# A helical minibinder against a YbaB/EbfC family protein

The target was a YbaB/EbfC family nucleoid-associated protein from Chloroflexota: MSRQKNKPNKLSKGAGGIKGKFKQIQQLKQMQEEMKKTRSALAKEVVTVVSSEGGVTIEITGDQRVENILISKEFFASVDAKSLEDVLVKSVNEAIEQSQSLAASRLEKLTSGLGLGLS

The starting design was a minibinder of 92 residues: MSKERSKERLEKLKKVKEKLIRILRKLARLQEQIKKEEEEKEGDDGDDDEEITDEEFEKIFDSLDKMRRILNRIIKRYERRNGKKDDEEEDD

Predicted starting complex, target first:
Amino acid sequence: MSRQKNKPNKLSKGAGGIKGKFKQIQQLKQMQEEMKKTRSALAKEVVTVVSSEGGVTIEITGDQRVENILISKEFFASVDAKSLEDVLVKSVNEAIEQSQSLAASRLEKLTSGLGLGLS
Amino acid sequence: MSKERSKERLEKLKKVKEKLIRILRKLARLQEQIKKEEEEKEGDDGDDDEEITDEEFEKIFDSLDKMRRILNRIIKRYERRNGKKDDEEEDD
Repeated sequence: MSRQKNKPNKLSKGAGGIKGKFKQIQQLKQMQEEMKKTRSALAKEVVTVVSSEGGVTIEITGDQRVENILISKEFFASVDAKSLEDVLVKSVNEAIEQSQSLAASRLEKLTSGLGLGLS
Repeated sequence: MSKERSKERLEKLKKVKEKLIRILRKLARLQEQIKKEEEEKEGDDGDDDEEITDEEFEKIFDSLDKMRRILNRIIKRYERRNGKKDDEEEDD
């Protein structure tokens, strides 16, 4: 029985102890890298949306930046401004939805990475 | 997109958001615990290569919180679309 000014060992600190804390830090650093990669990929990936009439093409990134809008000469010559505006609204909203779907898909895959240390 | 698929995606996204929030809380507790241990050591040479600085903690926190904010924006858009659809159906 050690009764001298005995302090509990460090590993009496509950779950994990020193080795558990170091493992958590490494997992957090790994998650940070995965998050940076995911954001970088979303900013670089381009989704192409073509209007149902085929006259308007929208290029949008996974982080919802519109990179390009292309209006064919044939379509432009065949519509008035009101019709073009209606197609553009529809096409841009569809591009936003496709961009959000891409981002959602990538974020769902992060669930597997986020679960490494918790499962 | 079908209503069933949209609900499934929304639930998955909410689960990811919940996990991110848990991780952010764990990060805050870990940072506080490490600060406490550094004060008890009174400035001796702590862990040599395995310590993490406050700056590194903030970078990890910012990265995860940015992702949480992006996720929350997407979730809110899905909820708004479902809410508009439900309101229109109930009014009829």

The site lay along two helical stretches of the target. One presented Leu28, Met31 and Met35 beside Lys29, Gln32 and Arg39. The other ran from Glu97 through Ala104, Leu107, Glu108 and Thr111 to Leu118. The binder laid two helices against them.

All structures and binding effects described here were computed, and none should be taken as an experimental finding. Every mutation was made in the binder, and each mutant was built on the best design so far and compared with it.

## The two helices and their flanks

The first mutant combined V16T, I60V and I70R. In helix 1, Val16 had rested on target Glu108 and Thr111. In helix 2, Ile60 had met target Leu28, Lys29 and Gln32, and Ile70 had met target Arg39. The predicted call was worse binding, and the mutations were dropped. No reliable pose emerged, so the contacts could not explain the loss.

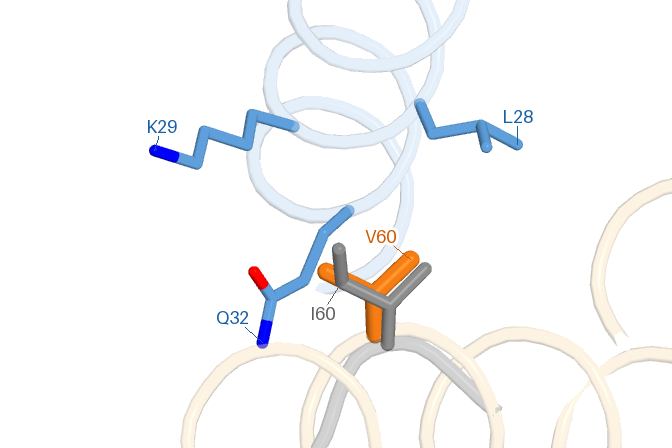
I60V overlaid on the earlier pose, with the old side chain gray, the new one orange, and target Leu28, Lys29 and Gln32 blue. The close-ups each come from a single predicted structure, whose polar contacts are dashed; the description keeps to bonds found in a majority of the models.

The next mutant joined I60V to E50A, K59Q and S63L, all in helix 2. Glu50 had touched target Phe22, Lys59 had grazed target Gln32, and Ser63 had hydrogen-bonded to target Arg39. The predicted outcome was a large loss of affinity. The binder could not be placed with confidence. Leucine lacks serine's hydroxyl and valine is smaller than isoleucine, but neither change could be singled out.

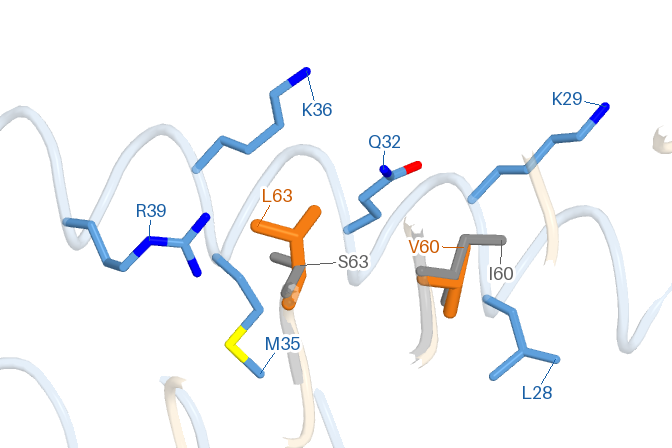
S63L and I60V overlaid on the earlier pose, near target Leu28, Gln32, Met35 and Arg39.

K12R, V16T, L30M and E56L came together. In helix 1, Lys12 and Val16 had leaned on target Glu108, and Leu30 on target Lys21 and Ile25. In helix 2, Glu56 had just reached target Lys29. The computed consequence was stronger binding, and all four were carried forward.

The pose shifted. Arg12 formed a salt bridge with target Glu108, Thr16 kept valine's partners, Met30 lay on target Gln24 and Leu28, and Leu56 on target Leu28 and Lys29. Binder Leu27 gained target Met31 and Leu118, while binder Glu37 lost its salt bridge to target Lys21. Better burial of target Leu28 and the new charge pair may both have helped.

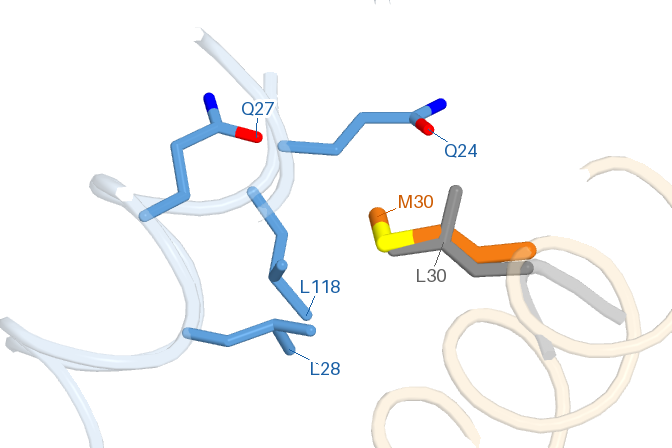
L30M with the old binder overlaid on the new pose, beside target Gln24, Gln27, Leu28 and Leu118.

## Around target Leu118, Met35 and Thr111

K26M replaced a helix 1 lysine that lay against target Leu118 and hydrogen-bonded to its backbone. This form was predicted to grip the target less tightly and was set aside. Met26 touched target Leu116 and Leu118, but its side chain could not donate a hydrogen bond, and the added nonpolar contact apparently did not compensate.

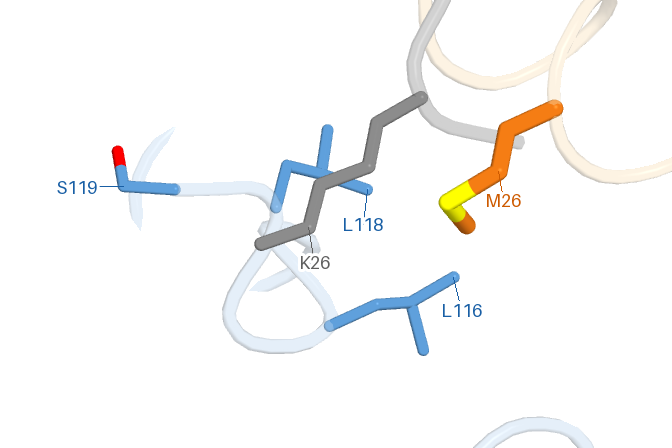
K26M beside target Leu116, Leu118 and Ser119.

One turn away, I23A shortened a side chain that sat against target Leu114, Gly115 and Leu118. Modelled binding was greatly weakened relative to the best design so far. Ala23 only brushed target Leu118, and contacts farther along helix 1 disappeared too. A methyl group was probably too small to fill this hydrophobic space.

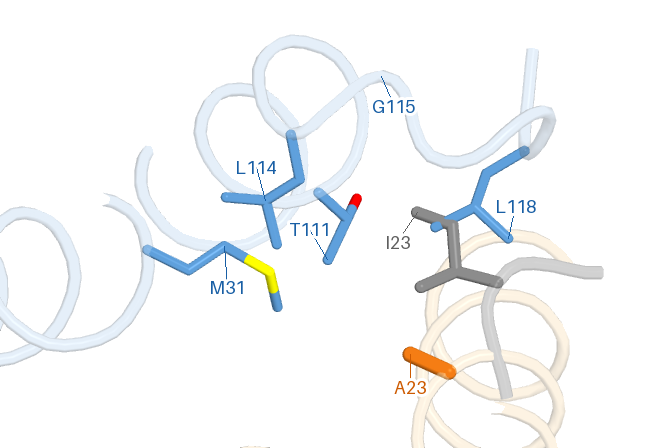
I23A among target Met31, Leu114, Gly115 and Leu118.

L64I altered a helix 2 residue resting on target Met35. Next to the best design so far, this mutant was predicted to bind better, and it was kept. Ile64 still met target Met35, while binder Ser63 regained a hydrogen bond to target Arg39. Moving the branch closer to the backbone may have seated this part of the helix more favorably.

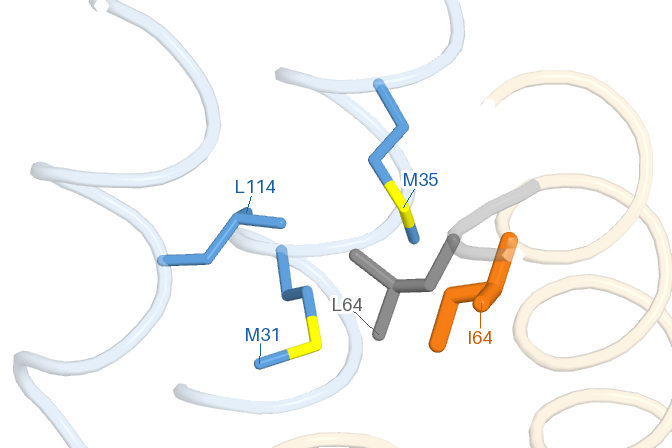
L64I beside target Met31, Met35 and Leu114.

K19E reversed the charge of a helix 1 residue lying on target Thr111. The prediction called it better, and the mutation was retained. Glu19 kept the same partner, and binder Ile23 recovered a contact with target Gly115 that had lapsed with L64I. No new salt bridge appeared, so the contacts did not clearly explain the gain.

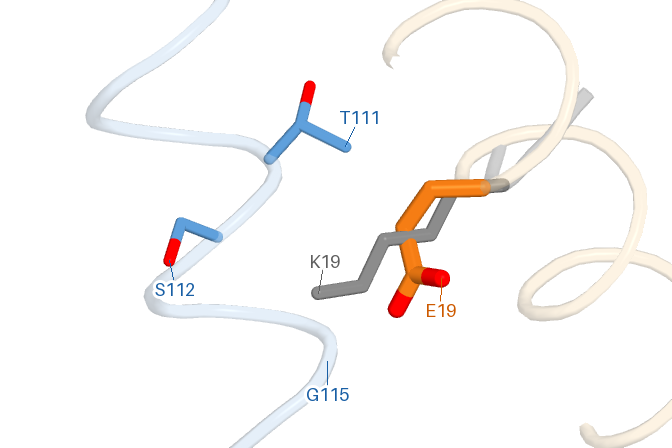
K19E beside target Thr111, Ser112 and Gly115.

## The polar edge at target Gln32 and Arg39

K66E reversed a charge in helix 2, where Lys66 had scarcely reached target Arg39. The predicted outcome was essentially no change in affinity, so lysine stayed. Glu66 did form a salt bridge with the arginine, but binder Ser63 lost a hydrogen bond to target Gln32. The two may have cancelled, or the bridge may have been worth little in competition with water.

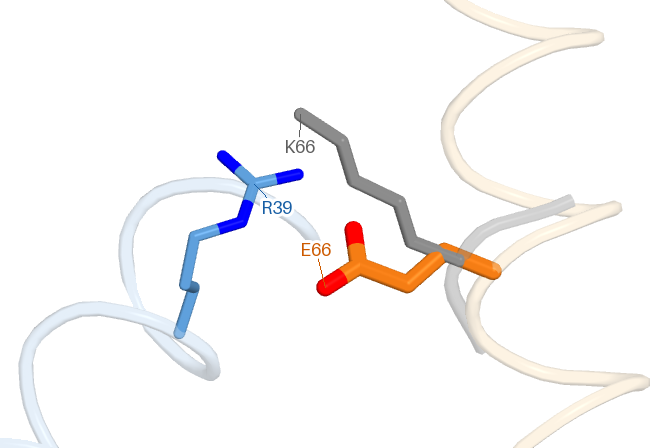
K66E beside target Arg39.

L56R, S63T and R77H spanned helix 2. Leu56 had covered target Leu28 and Lys29, Ser63 had hydrogen-bonded to target Gln32 and touched Met35, and Arg77 had skimmed target Ile96 and Gln100. The modelled consequence was weaker binding, and none was kept.

Arg56 put a positive charge near target Lys29 and no longer covered Leu28. Thr63 kept the hydrogen bond, and His77 met target Glu97 and Gln100. The pose shifted, taking binder Glu19 and Leu20 off target Thr111. Charge repulsion was a plausible contributor, though it was not tested alone.

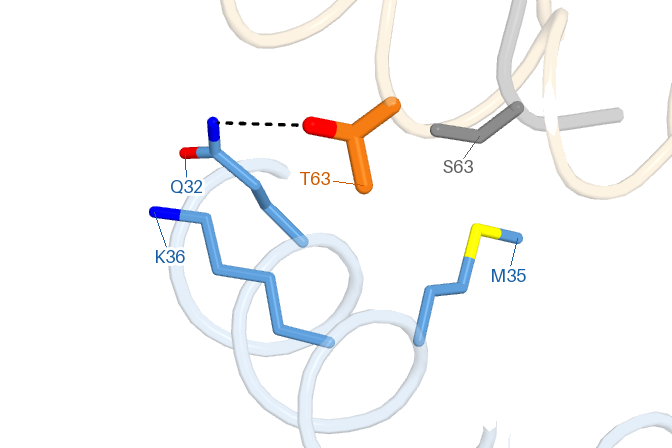
S63T beside target Gln32, Met35 and Lys36.

## The hydrophobic face and its borders

I23M put a longer, unbranched side chain where isoleucine met target Leu114, Gly115 and Leu118. This form was expected to grip far less tightly. Met23 lay on target Thr111 and Leu114, and binder Lys26 and Leu27 both came off target Leu118. Taken with the alanine result, this suggested that the position needed isoleucine's shape as well as its hydrophobicity.

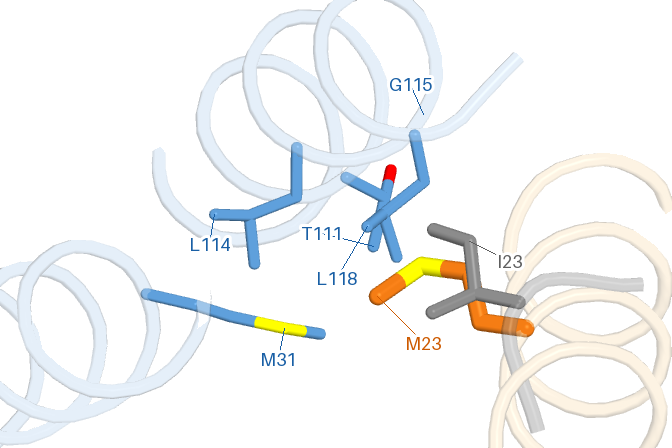
I23M among target Thr111, Leu114, Gly115 and Leu118.

R9F, T16R, S63V and R77L involved both helices. Arg9 had bonded to the backbone of target Ser101 and paired with Glu108, and Thr16 had touched target Glu108 and Thr111. Ser63 had bonded to target Gln32, and Arg77 had made only glancing contacts. Predicted binding fell far below that of the best design so far. There was no dependable pose to inspect, but lost polar bonds and crowding by Arg16 were both possible causes.

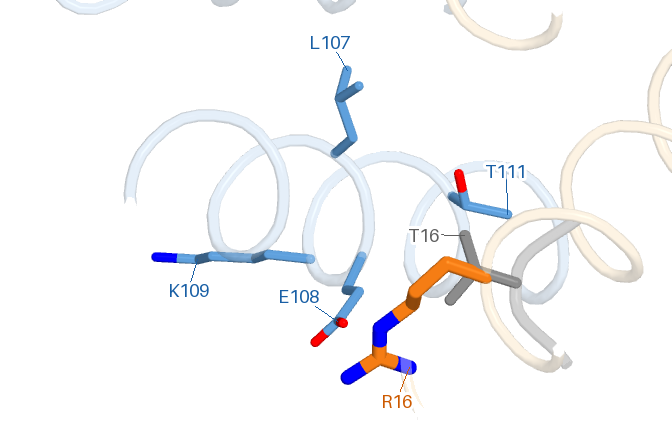
T16R overlaid on the earlier pose, near target Leu107, Glu108, Lys109 and Thr111.

L20F, F57A and I60V resized three nonpolar side chains. Leu20 had touched target Thr111, Phe57 target Leu28, and Ile60 target Leu28 and Met35. Next to the best design so far, the mutant was predicted to bind far worse. Its placement was uncertain, though adding bulk to one helix while trimming the other could have spoiled the fit.

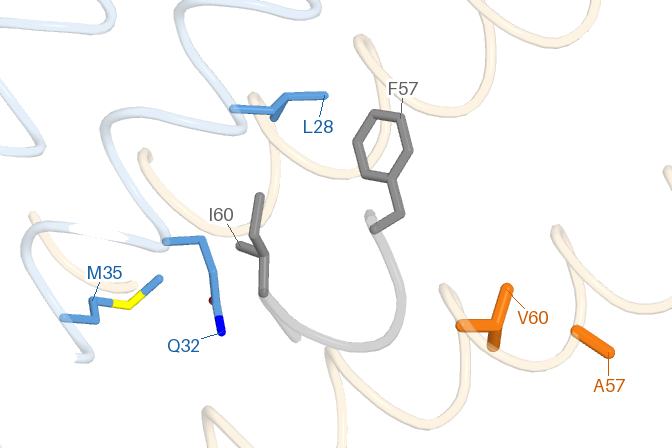
I60V and F57A overlaid on the earlier pose, near target Leu28, Gln32 and Met35.

## Toward the ends of helix 2

I70R was then tried alone, at a point when Ile70 rested on target Leu107. The computed call was no real difference, and isoleucine stayed. Arg70 kept that contact, hydrogen-bonded to the backbone of target Gly62 and formed a salt bridge with target Asp63. Meanwhile binder Leu71 left target Leu107 and binder Ser63 lost its bond to target Gln32, which perhaps offset the gains.

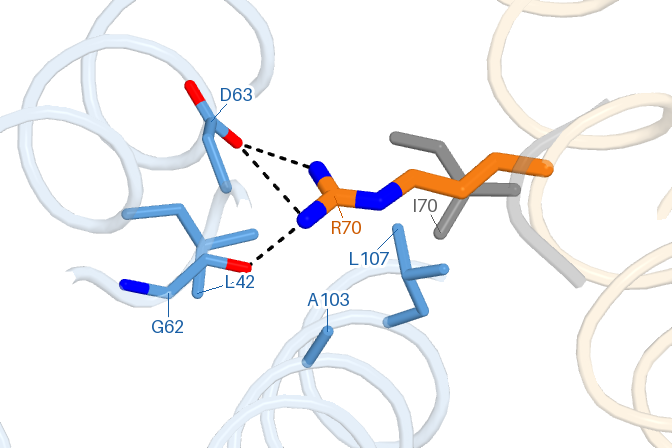
I70R near target Gly62, Asp63 and Leu107.

I52E, I74L and R77A were made together. Ile52 had no consistent partner by then, Ile74 lay on target Gln100 and Ala104, and Arg77 grazed target Ile96 and Gln100. The predicted outcome was a gain of affinity, and all three were carried forward.

Leu74 added target Ala103 to its contacts, while Glu52 only brushed target Lys29 and Ala77 target Gln100. Binder Arg9 also settled onto target Ala104, and binder Lys66 onto target Arg39. Leucine may have fitted the small alanines better, but the credit belonged to the set.

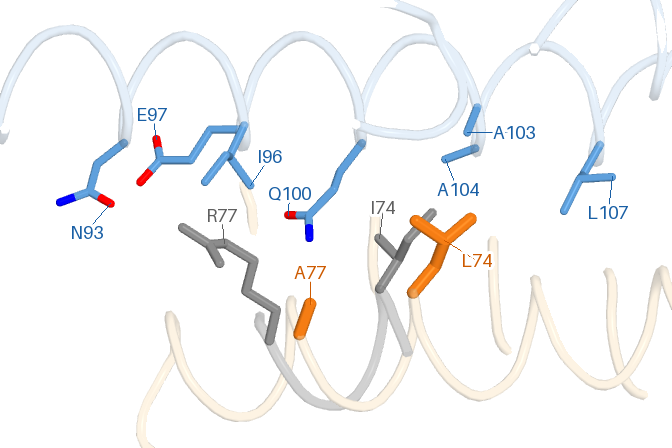
I74L and R77A near target Ile96, Gln100, Ala103 and Ala104.

T53I changed a threonine lying against target Ile25. The modelled consequence was preserved binding, and the mutation was not adopted. Ile53 touched the same residue and nothing more, suggesting that extra hydrophobicity had little to offer at this edge.

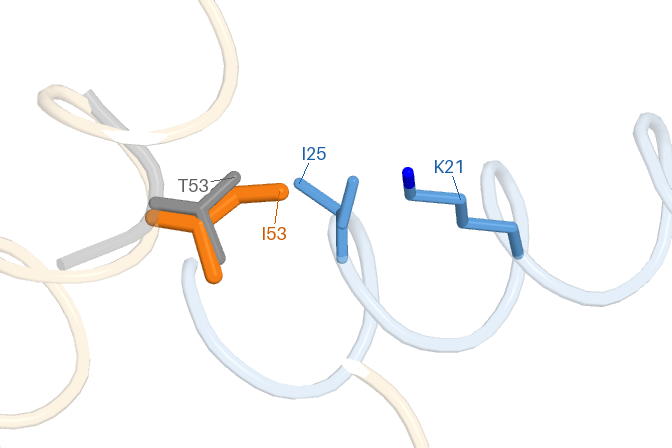
T53I beside target Lys21 and Ile25.

## Across the middle of the site

R12H, L20T, L27E and F57N formed the next mutant. Arg12 had paired with target Glu108, Leu20 had touched target Thr111, Leu27 target Met31 and Leu118, and Phe57 target Leu28. This form was predicted to hold the target far less tightly. No convincing pose was found. Making three hydrophobic contact residues polar while removing a salt-bridging arginine probably stripped away too much of the binding face.

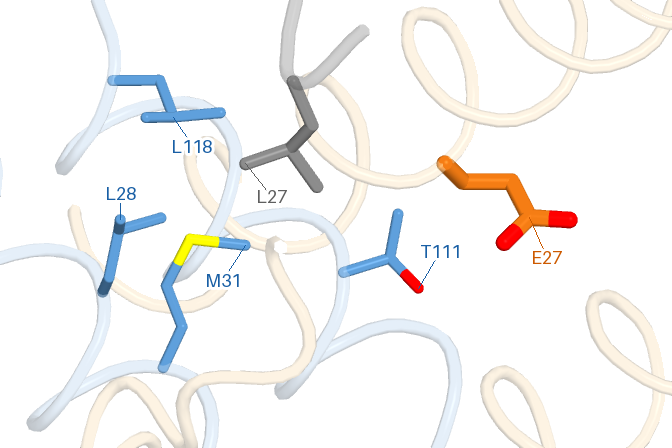
L27E overlaid on the earlier pose, near target Leu28, Met31, Thr111 and Leu118.

L27V shortened that same leucine between target Met31 and Leu118. Computed binding was about unchanged relative to the best design so far, and leucine was retained. Val27 kept target Met31 and exchanged Leu118 for Leu28, so a smaller hydrophobic residue seemed able to find comparable packing here.

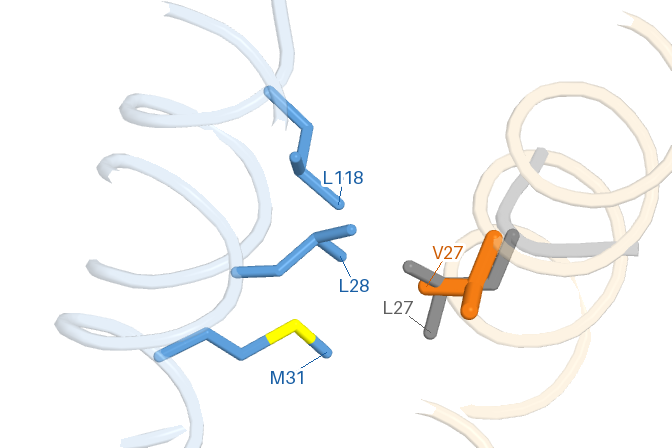
L27V among target Leu28, Met31 and Leu118.

K66E was tried again, now that Lys66 lay against target Arg39 with the like charges close together. Next to the best design so far, the mutant was predicted to bind about equally well, and it was not kept. The salt bridge formed again, while binder Ile64 lost contact with target Met35. In both backgrounds, this charge pair apparently brought no net benefit.

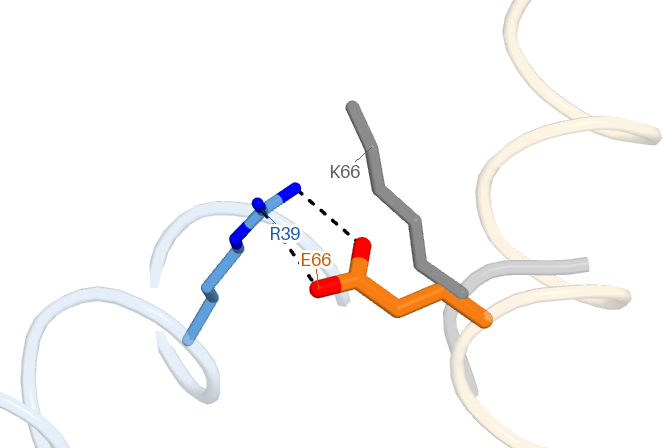
K66E with target Arg39.

## The whole interface

The best design overall carried K12R, V16T, K19E, L30M, I52E, E56L, L64I, I74L and R77A. It was predicted to bind far better than the starting design, and its interface was modelled with confidence.

Its sequence was: MSKERSKERLERLKKTKEELIRILRKLARMQEQIKKEEEEKEGDDGDDDEEETDELFEKIFDSIDKMRRILNRLIKAYERRNGKKDDEEEDD

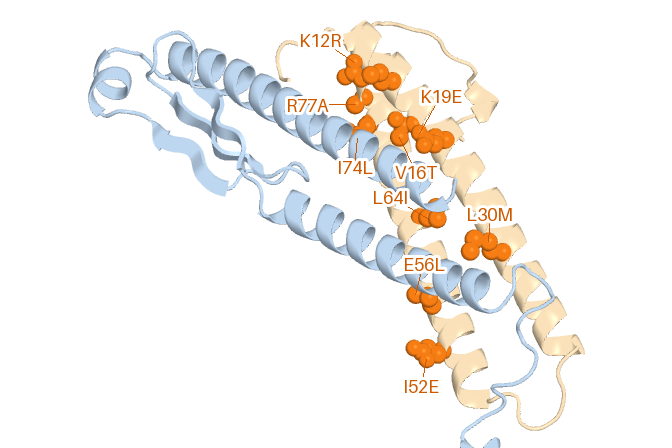
The final complex, with the target pale blue, the binder pale orange, and side chains that differ from the start as orange spheres.

The predictions favored a closely fitted hydrophobic face. The clearest requirement was binder Ile23 against target Leu114, Gly115 and Leu118. Isoleucine was also preferred to leucine at binder position 64, against target Met35, whereas position 27 accepted leucine or valine. Binder Met30, Leu56, Phe57 and Ile60 surrounded target Leu28, and binder Leu74 covered target Ala103 and Ala104, although these positions were only changed in groups. Binder Met67 and Leu71 met target Leu107 and were never varied.

Around that face, the favored design paired binder Arg9 and Arg12 with target Glu108, and binder Arg81 with target Glu97. Single mutations supported glutamate over lysine at binder position 19, and lysine over methionine at 26.

The predictions argued against shrinking or lengthening binder Ile23. More tentatively, they disfavored making the hydrophobic face polar, placing a positive charge beside target Lys29, and using valine at binder position 60, which appeared only in losing combinations. Extra salt bridges from binder positions 66 and 70 left predicted affinity about where it was.